# Mutating an antibody Fv against a DUF1311 domain-containing protein

The target is a DUF1311 domain-containing protein from Alphaproteobacteria: MKRLAFLIAAMLATVTVAHAQQIPRYDAAAYCRQISDTGGGSAVVYNGCMDMEQNAYNKRKPQWPSLPAKTRAYCDSLARMGGGGSYTVLDGCIDMEIGAVGSTPALALEWQGTYL

The starting Fv, numbered sequentially along each chain: VH: QVQLTESGPGLVAPSQSLSITCTVSGFSHTTYSDHWVRQPPGKGLEWLVVILSDDTKSYNSALKSRLSISKDNSKSQVFLKMNSLQTDDTAMYYCARNVSMEYWGQGTTLTVSS VL: DIELTQSPATLSVTPGDSVSLSCRASQSVLGFLHWYQQKSHESPRLLIKYAKYLMSGIPSRFSGSGSGTDFTLSINSVETEDFGMYFCQQLFSDSLTFGGGTKLEIK

Folding the sequences together gives this model.
Amino acid sequence: MKRLAFLIAAMLATVTVAHAQQIPRYDAAAYCRQISDTGGGSAVVYNGCMDMEQNAYNKRKPQWPSLPAKTRAYCDSLARMGGGGSYTVLDGCIDMEIGAVGSTPALALEWQGTYL
Amino acid sequence: QVQLTESGPGLVAPSQSLSITCTVSGFSHTTYSDHWVRQPPGKGLEWLVVILSDDTKSYNSALKSRLSISKDNSKSQVFLKMNSLQTDDTAMYYCARNVSMEYWGQGTTLTVSS
Amino acid sequence: DIELTQSPATLSVTPGDSVSLSCRASQSVLGFLHWYQQKSHESPRLLIKYAKYLMSGIPSRFSGSGSGTDFTLSINSVETEDFGMYFCQQLFSDSLTFGGGTKLEIK
Repeated sequence: MKRLAFLIAAMLATVTVAHAQQIPRYDAAAYCRQISDTGGGSAVVYNGCMDMEQNAYNKRKPQWPSLPAKTRAYCDSLARMGGGGSYTVLDGCIDMEIGAVGSTPALALEWQGTYL
Repeated sequence: QVQLTESGPGLVAPSQSLSITCTVSGFSHTTYSDHWVRQPPGKGLEWLVVILSDDTKSYNSALKSRLSISKDNSKSQVFLKMNSLQTDDTAMYYCARNVSMEYWGQGTTLTVSS
Repeated sequence: DIELTQSPATLSVTPGDSVSLSCRASQSVLGFLHWYQQKSHESPRLLIKYAKYLMSGIPSRFSGSGSGTDFTLSINSVETEDFGMYFCQQLFSDSLTFGGGTKLEIK
């Protein structure tokens, strides 16, 4: 009884951690339509935005599980502020958090101004 | 692995039209965008036109009236046409693949001279 | 059209020097700026896309920074293979533009 309950709890904990460690799914197309609209509705800007989103995703997907849980939660929240989320914003937030030795996440907020 | 090869007429008289073909091999993705870029001798790069994966096209605003782009996906080819050539259209012409221009051909020289 | 102004036009350096190349846009391009290298008699090569993403196979002595209107390509400890032309290019409009280029040459 107690051994089975412990094994079930351990399996549920590992499943929960694995899901929390998966890079978030964003609607990058919605984000890039917003960016394209800022650039006058340009199809070139939309396609460039989607390419930039793909690069940021590819960079952070393998690194995401190794990030601190606070960094993951903070940067995911910041990346979603514009609506559907942006991997480029996620990447910028993570860069600020990793690059700043013992620093607070306040520096990531300055980067937000690049896409309103 | 990926190779782009431009082919064109080399020498053309003023007022004639240019037709250049870009042939792509070794590219395994089914969605891609293709650009044309030129470089006059000893000068910088000038972007001409892009055809996006959905066939949407965007043109250099100063040259738009003289440019057209098309493609044949079954042959992995992209075509540039430029009308009303002048001597200052003399340049190396490159094709480049993907919206970020990751892959470049080696270029083909066009000389516009009488 | 969005104009890109590169400075300096020519940079004469000794191998081992560290350098910064500037690209300034006439209006904001956000992060939609690429850097290309072109060596003599070669096609351009994409070094850095979207201001800061180093392409595979490019040495780590290259880096890019900036957003909006002001962008920098940095080369830490220039090597002899780095001499050539460097172009920035914006992709935040329907009419893409290149900068005029910076020539990096041996002093």

Binding was never measured; every structure and outcome here is a computed prediction.

## Trial 1: light-chain Y50K/S93N

Light-chain Tyr50 lay against the target's Gly48, Asp51 and Met52, hydrogen-bonding to Asp51 and the Gly48 backbone. Ser93 only brushed the target's Ser42, Val44 and Val45. Once Y50K/S93N was introduced, the predicted interaction weakened, so the starting design stayed.

The binder shifted, leaving Lys50 grazing the target's Thr114 and Tyr115, and Asn93 grazing Ser42. New heavy-chain hydrogen bonds apparently could not offset the lost tyrosine contacts, though either mutation could have contributed.

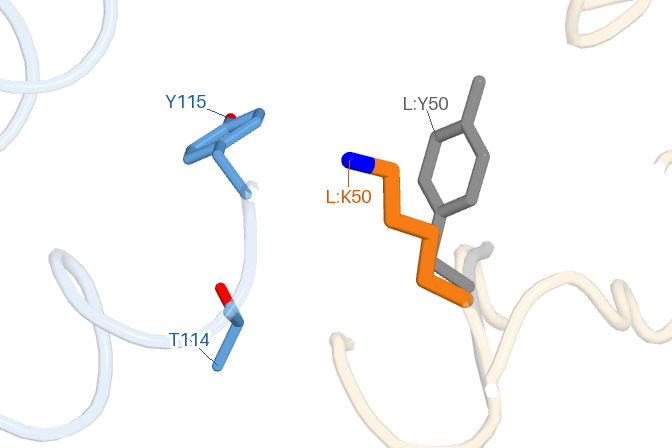
Light-chain Y50K near the target's Thr114 and Tyr115, with the old binder overlaid on the new pose: old side chain gray, new one orange, target residues blue. Dashes in these pictures mark polar contacts in a single prediction; the text counts only contacts that most of the models share.

## Trial 2: heavy-chain T56S/S58A

Heavy-chain Thr56 rested on the target's Ala43, and Ser58 skimmed Val44. For the T56S/S58A variant, binding was expected to be stronger than the starting design's, and both mutations were kept.

Ser56 and Ala58 only grazed those same residues. The contacts did not explain the gain, and neither mutation was tried alone.

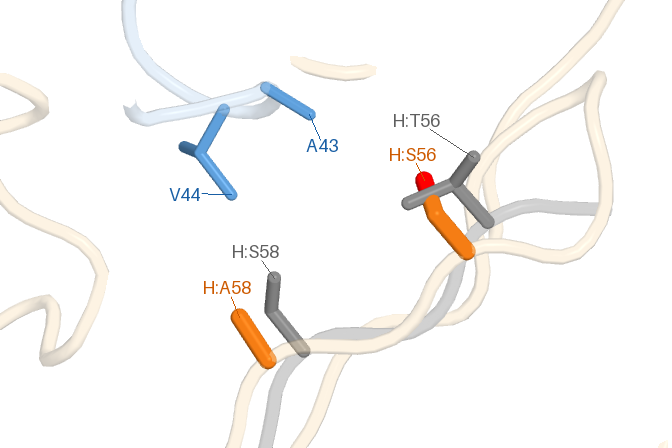
Heavy-chain T56S/S58A beside the target's Ala43 and Val44.

## Trial 3: heavy-chain L52S/V99P

Heavy-chain Leu52 covered the target's Ala43, Val44 and Asn47, while Val99 met Asn47, Gly48 and Asp51. With L52S/V99P in place, the modelled binder fell far short of the best design so far, and the pair was dropped.

No reliable binding position emerged. Serine may have removed useful nonpolar packing, proline may have distorted CDR-H3, or both.

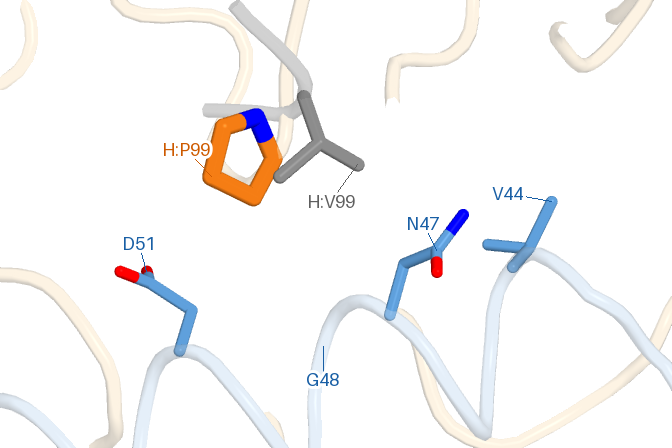
Heavy-chain V99P with the target's Val44, Asn47, Gly48 and Asp51.

## Trial 4: light-chain L30R/S93M

Light-chain Leu30 leaned on the target's Ile35 and Tyr115, and Ser93 had only glancing contacts. L30R/S93M sharply reduced predicted affinity and was discarded.

Arg30 hydrogen-bonded to the backbone of target Tyr115 but gave up the leucine's packing, while Met93 remained peripheral. A charged side chain may suit this nonpolar patch poorly, although the methionine's effect was not isolated.

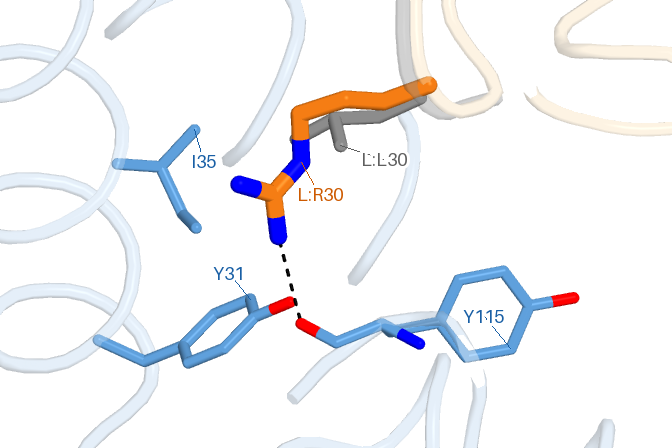
Light-chain L30R near the target's Tyr31, Ile35 and Tyr115.

## Trial 5: light-chain G31L

Light-chain Gly31, lacking a side chain, scarcely reached the target's Met52. G31L was a predicted improvement on the best design so far and was carried forward.

Leu31 nestled against the target's Met52, Leu107 and Trp111. It probably helped by covering hydrophobic surface that glycine had left open.

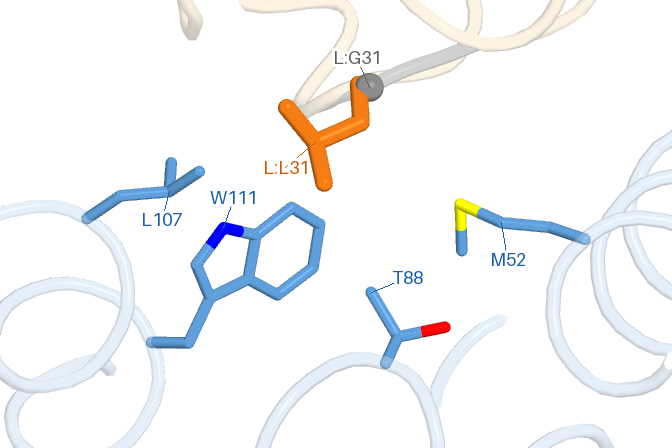
Light-chain G31L among the target's Met52, Thr88, Leu107 and Trp111.

## Trial 6: light-chain Y53K

Light-chain Tyr53 spanned the target's Asn55, Ala56, Lys59 and Asp91, and hydrogen-bonded to Asp91. The model said Y53K greatly weakened the interface, so tyrosine stayed.

Lys53 retained only the Asn55 contact, and neighboring light-chain Lys52 lost its salt bridge to Asp91. Lysine likely could not replace the ring's broad surface, and its charge may have been unwelcome near the target's Lys59.

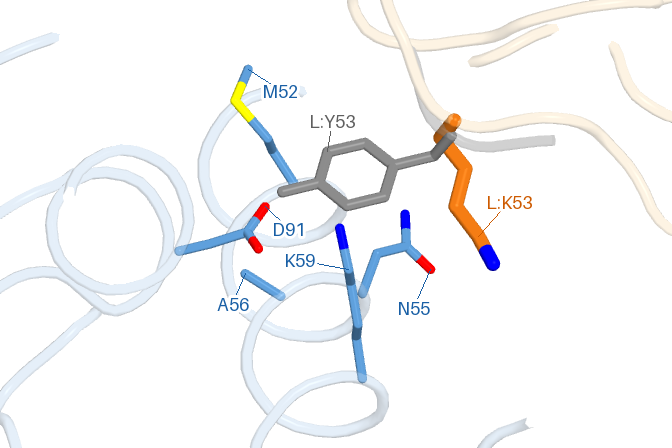
Light-chain Y53K with the target's Asn55, Ala56, Lys59 and Asp91.

## Trial 7: heavy-chain S100Q

Heavy-chain Ser100 made only faint contact with the target's Asp51. Once S100Q was introduced, the computed interaction weakened drastically, and the mutation was set aside.

The binder could not be placed with confidence. Serine's faint contact hardly explained so large a loss; perhaps CDR-H3 had no room for glutamine.

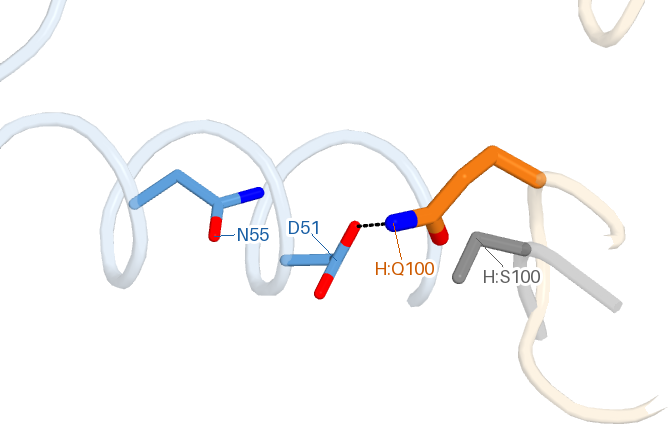
Heavy-chain S100Q near the target's Asp51 and Asn55.

## Trial 8: light-chain F92W

Light-chain Phe92 sat against the target's Thr38 and Val45. For the F92W variant, expected binding was about on par with the best design so far, and phenylalanine was retained.

Trp92 kept Val45 and traded Thr38 for Ile35 and Gly39, while light-chain Leu30 lost Ile35. The larger ring seemed to redistribute packing with no net benefit.

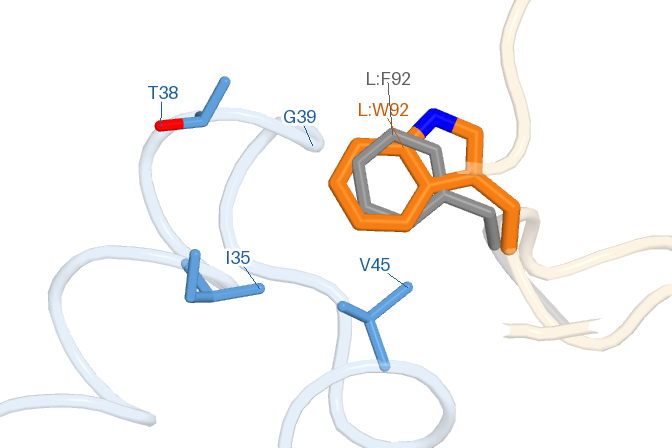
Light-chain F92W beside the target's Ile35, Thr38, Gly39 and Val45.

## Trial 9: light-chain K52D

Light-chain Lys52 formed salt bridges with the target's Asp91 and Asp95. With K52D in place, the binder was predicted to underperform the best design so far, which remained unchanged.

Asp52 found no stable partner, and light-chain Tyr53 lost its hydrogen bond to Asp91. Losing the positive charge that paired with this acidic patch was the likely cause.

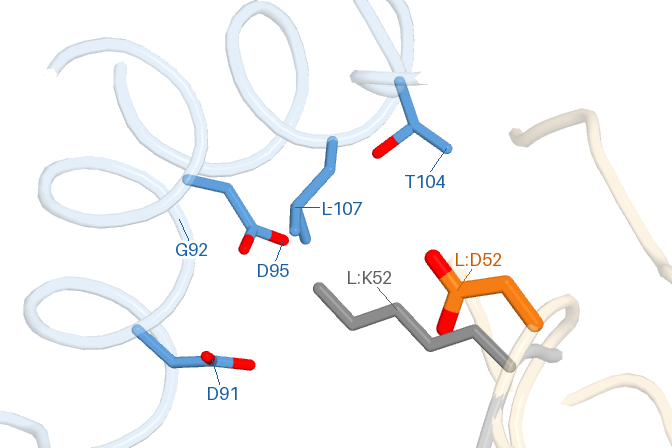
Light-chain K52D near the target's Asp91 and Asp95.

## Trial 10: light-chain Y50W/L91I

Light-chain Tyr50 packed and hydrogen-bonded along the target's Gly48, Asp51 and Met52, and Leu91 touched Val44. Y50W/L91I lowered predicted affinity substantially and was not kept.

Trp50 preserved the packing and the Asp51 hydrogen bond and reached Asn55, but lost the bond to the Gly48 backbone. Ile91 still met Val44. The missing bond, tryptophan's bulk or isoleucine's branching might each have mattered.

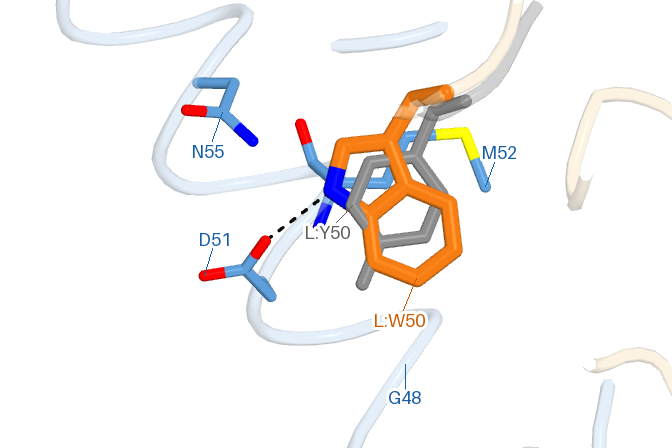
Light-chain Y50W with the target's Gly48, Asp51, Met52 and Asn55.

## Trial 11: light-chain K52V

Light-chain Lys52 again began paired with the target's Asp91 and Asp95. K52V was a predicted step back from the best design so far, so lysine stayed.

Val52 made no lasting contact. Since neutral and acidic replacements both fared worse, the missing salt bridges offered a better explanation than repulsion alone.

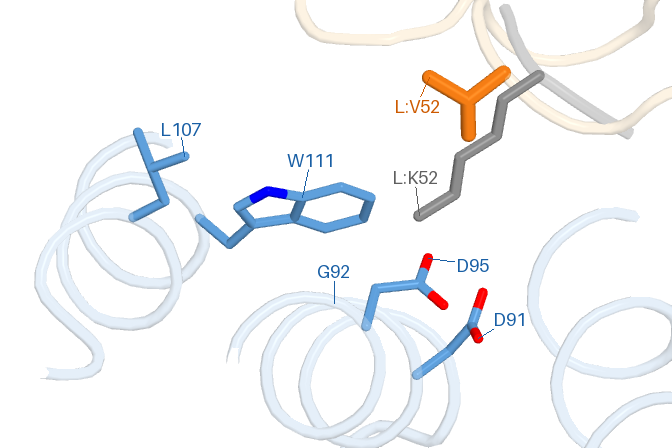
Light-chain K52V near the target's Asp91, Asp95, Leu107 and Trp111.

## Trial 12: light-chain L91F

Light-chain Leu91 rested against the target's Val44. According to the model, L91F severely weakened the interface, and it was rejected.

The prediction settled on no dependable arrangement of the complex. A rigid aromatic ring may have been too large for this CDR-L3 position.

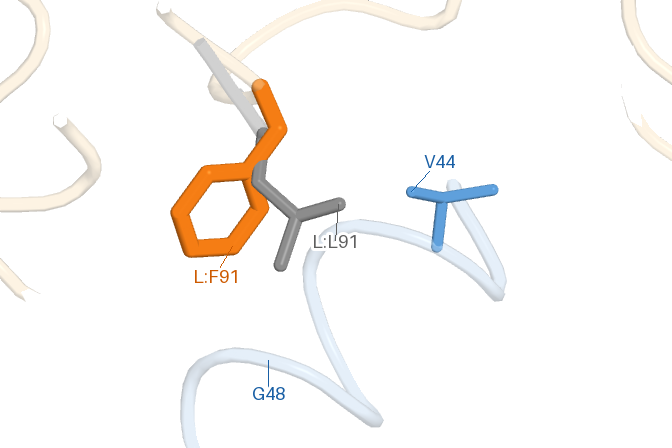
Light-chain L91F with the target's Val44 and Gly48.

## Trial 13: light-chain F32S

Light-chain Phe32 lay across the target's Ile35, Gly48, Cys49 and Met52. Once F32S was introduced, the predicted interaction became far weaker, so phenylalanine remained.

The binder's placement became uncertain. Glycine leaves room for a ring to lie close against a helix, and small, polar serine probably could not fill this hydrophobic space.

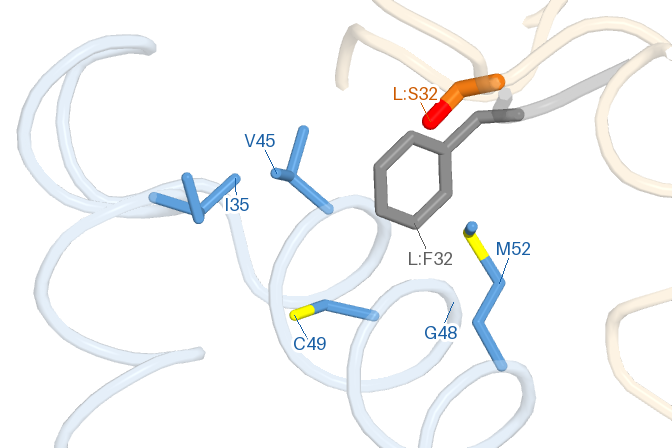
Light-chain F32S with the target's Ile35, Gly48, Cys49 and Met52.

## Trial 14: heavy-chain V99I and light-chain L91A

Heavy-chain Val99 contacted the target's Asn47, Gly48 and Asp51, and light-chain Leu91 contacted Val44. For the V99I/L91A variant, binding was expected to exceed that of the best design so far, and both mutations were adopted.

Ile99 met the same three residues, while Ala91 left Val44 and just grazed Val45. Isoleucine may have fitted more snugly, or alanine may have eased crowding, consistent with the L91F result. Neither could be credited separately.

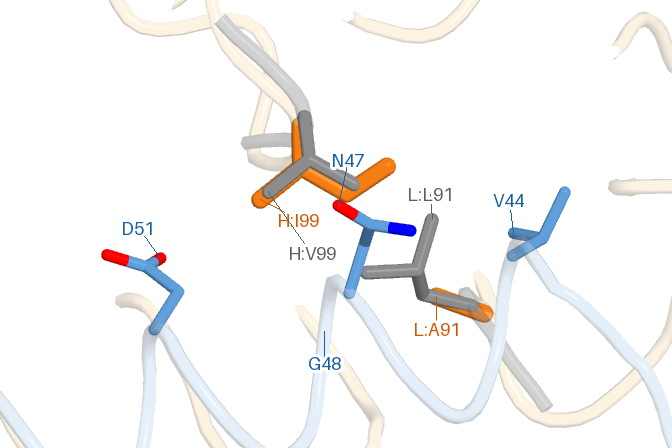
Heavy-chain V99I and light-chain L91A around the target's Val44, Asn47, Gly48 and Asp51.

## Trial 15: heavy-chain S56T and light-chain Y50D

Heavy-chain Ser56 skimmed the target's Ala43, while light-chain Tyr50 held its contacts with Gly48, Asp51 and Met52. With S56T/Y50D in place, the modelled binder trailed the best design so far, and neither mutation was kept.

Thr56 still only skimmed Ala43. Asp50 touched Met52 but lost both hydrogen bonds and sat near the like-charged Asp51, and light-chain Lys52 lost its bridge to target Asp91. Repulsion and the missing ring were plausible causes, though S56T may have contributed.

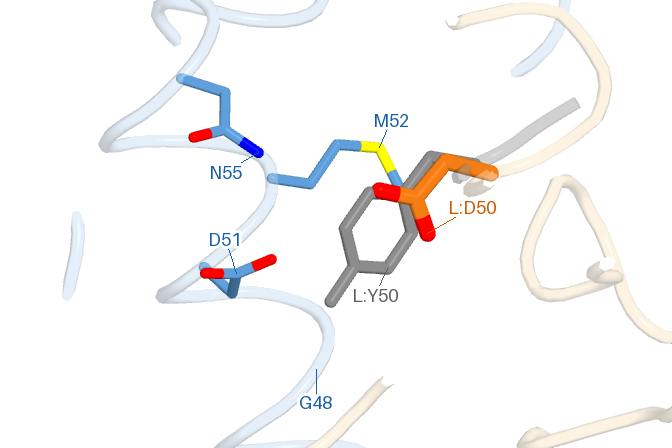
Light-chain Y50D with the target's Gly48, Asp51, Met52 and Asn55.

## The overall best design

The best design came from trial 14 and carried heavy-chain T56S/S58A/V99I and light-chain G31L/L91A. It was predicted to bind far better than the start, with a confidently modelled interface.

Its sequence: VH: QVQLTESGPGLVAPSQSLSITCTVSGFSHTTYSDHWVRQPPGKGLEWLVVILSDDSKAYNSALKSRLSISKDNSKSQVFLKMNSLQTDDTAMYYCARNISMEYWGQGTTLTVSS VL: DIELTQSPATLSVTPGDSVSLSCRASQSVLLFLHWYQQKSHESPRLLIKYAKYLMSGIPSRFSGSGSGTDFTLSINSVETEDFGMYFCQQAFSDSLTFGGGTKLEIK

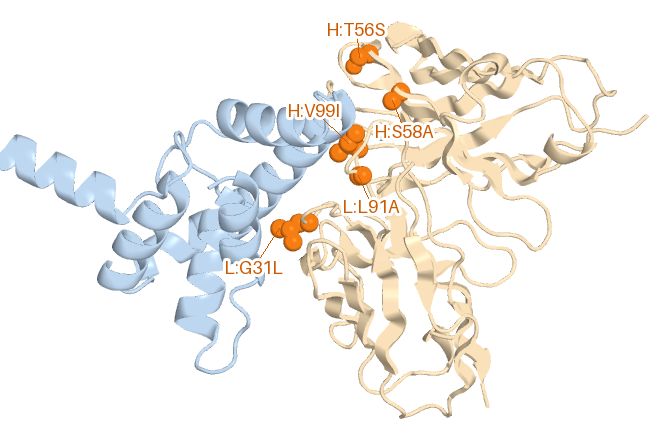
The whole final complex, with the target pale blue, the binder pale orange and side chains that differ from the start as orange spheres.

## What this target wants from a binder

The predictions favored nonpolar cover for the target's helical face. Light-chain Phe32 and Leu31 supplied it around Met52, Leu30 at Ile35, and Phe92 at Val45, where tryptophan did about as well. Heavy-chain Leu52 and Ile99 extended the packing from the target's Ala43 to Asp51.

The target's acidic residues were best met by light-chain lysines and tyrosines: Lys49 and Tyr50 at Asp51, Lys52 at Asp91 and Asp95, and Tyr53 at Asp91. Every variant replacing Tyr50 fared worse, though each carried a second mutation.

The models argued against removing the light-chain rings at 32 and 53 or the positive charge at 52. They also disfavored extra bulk at light-chain 91 and heavy-chain 100, where the best design had just alanine and serine.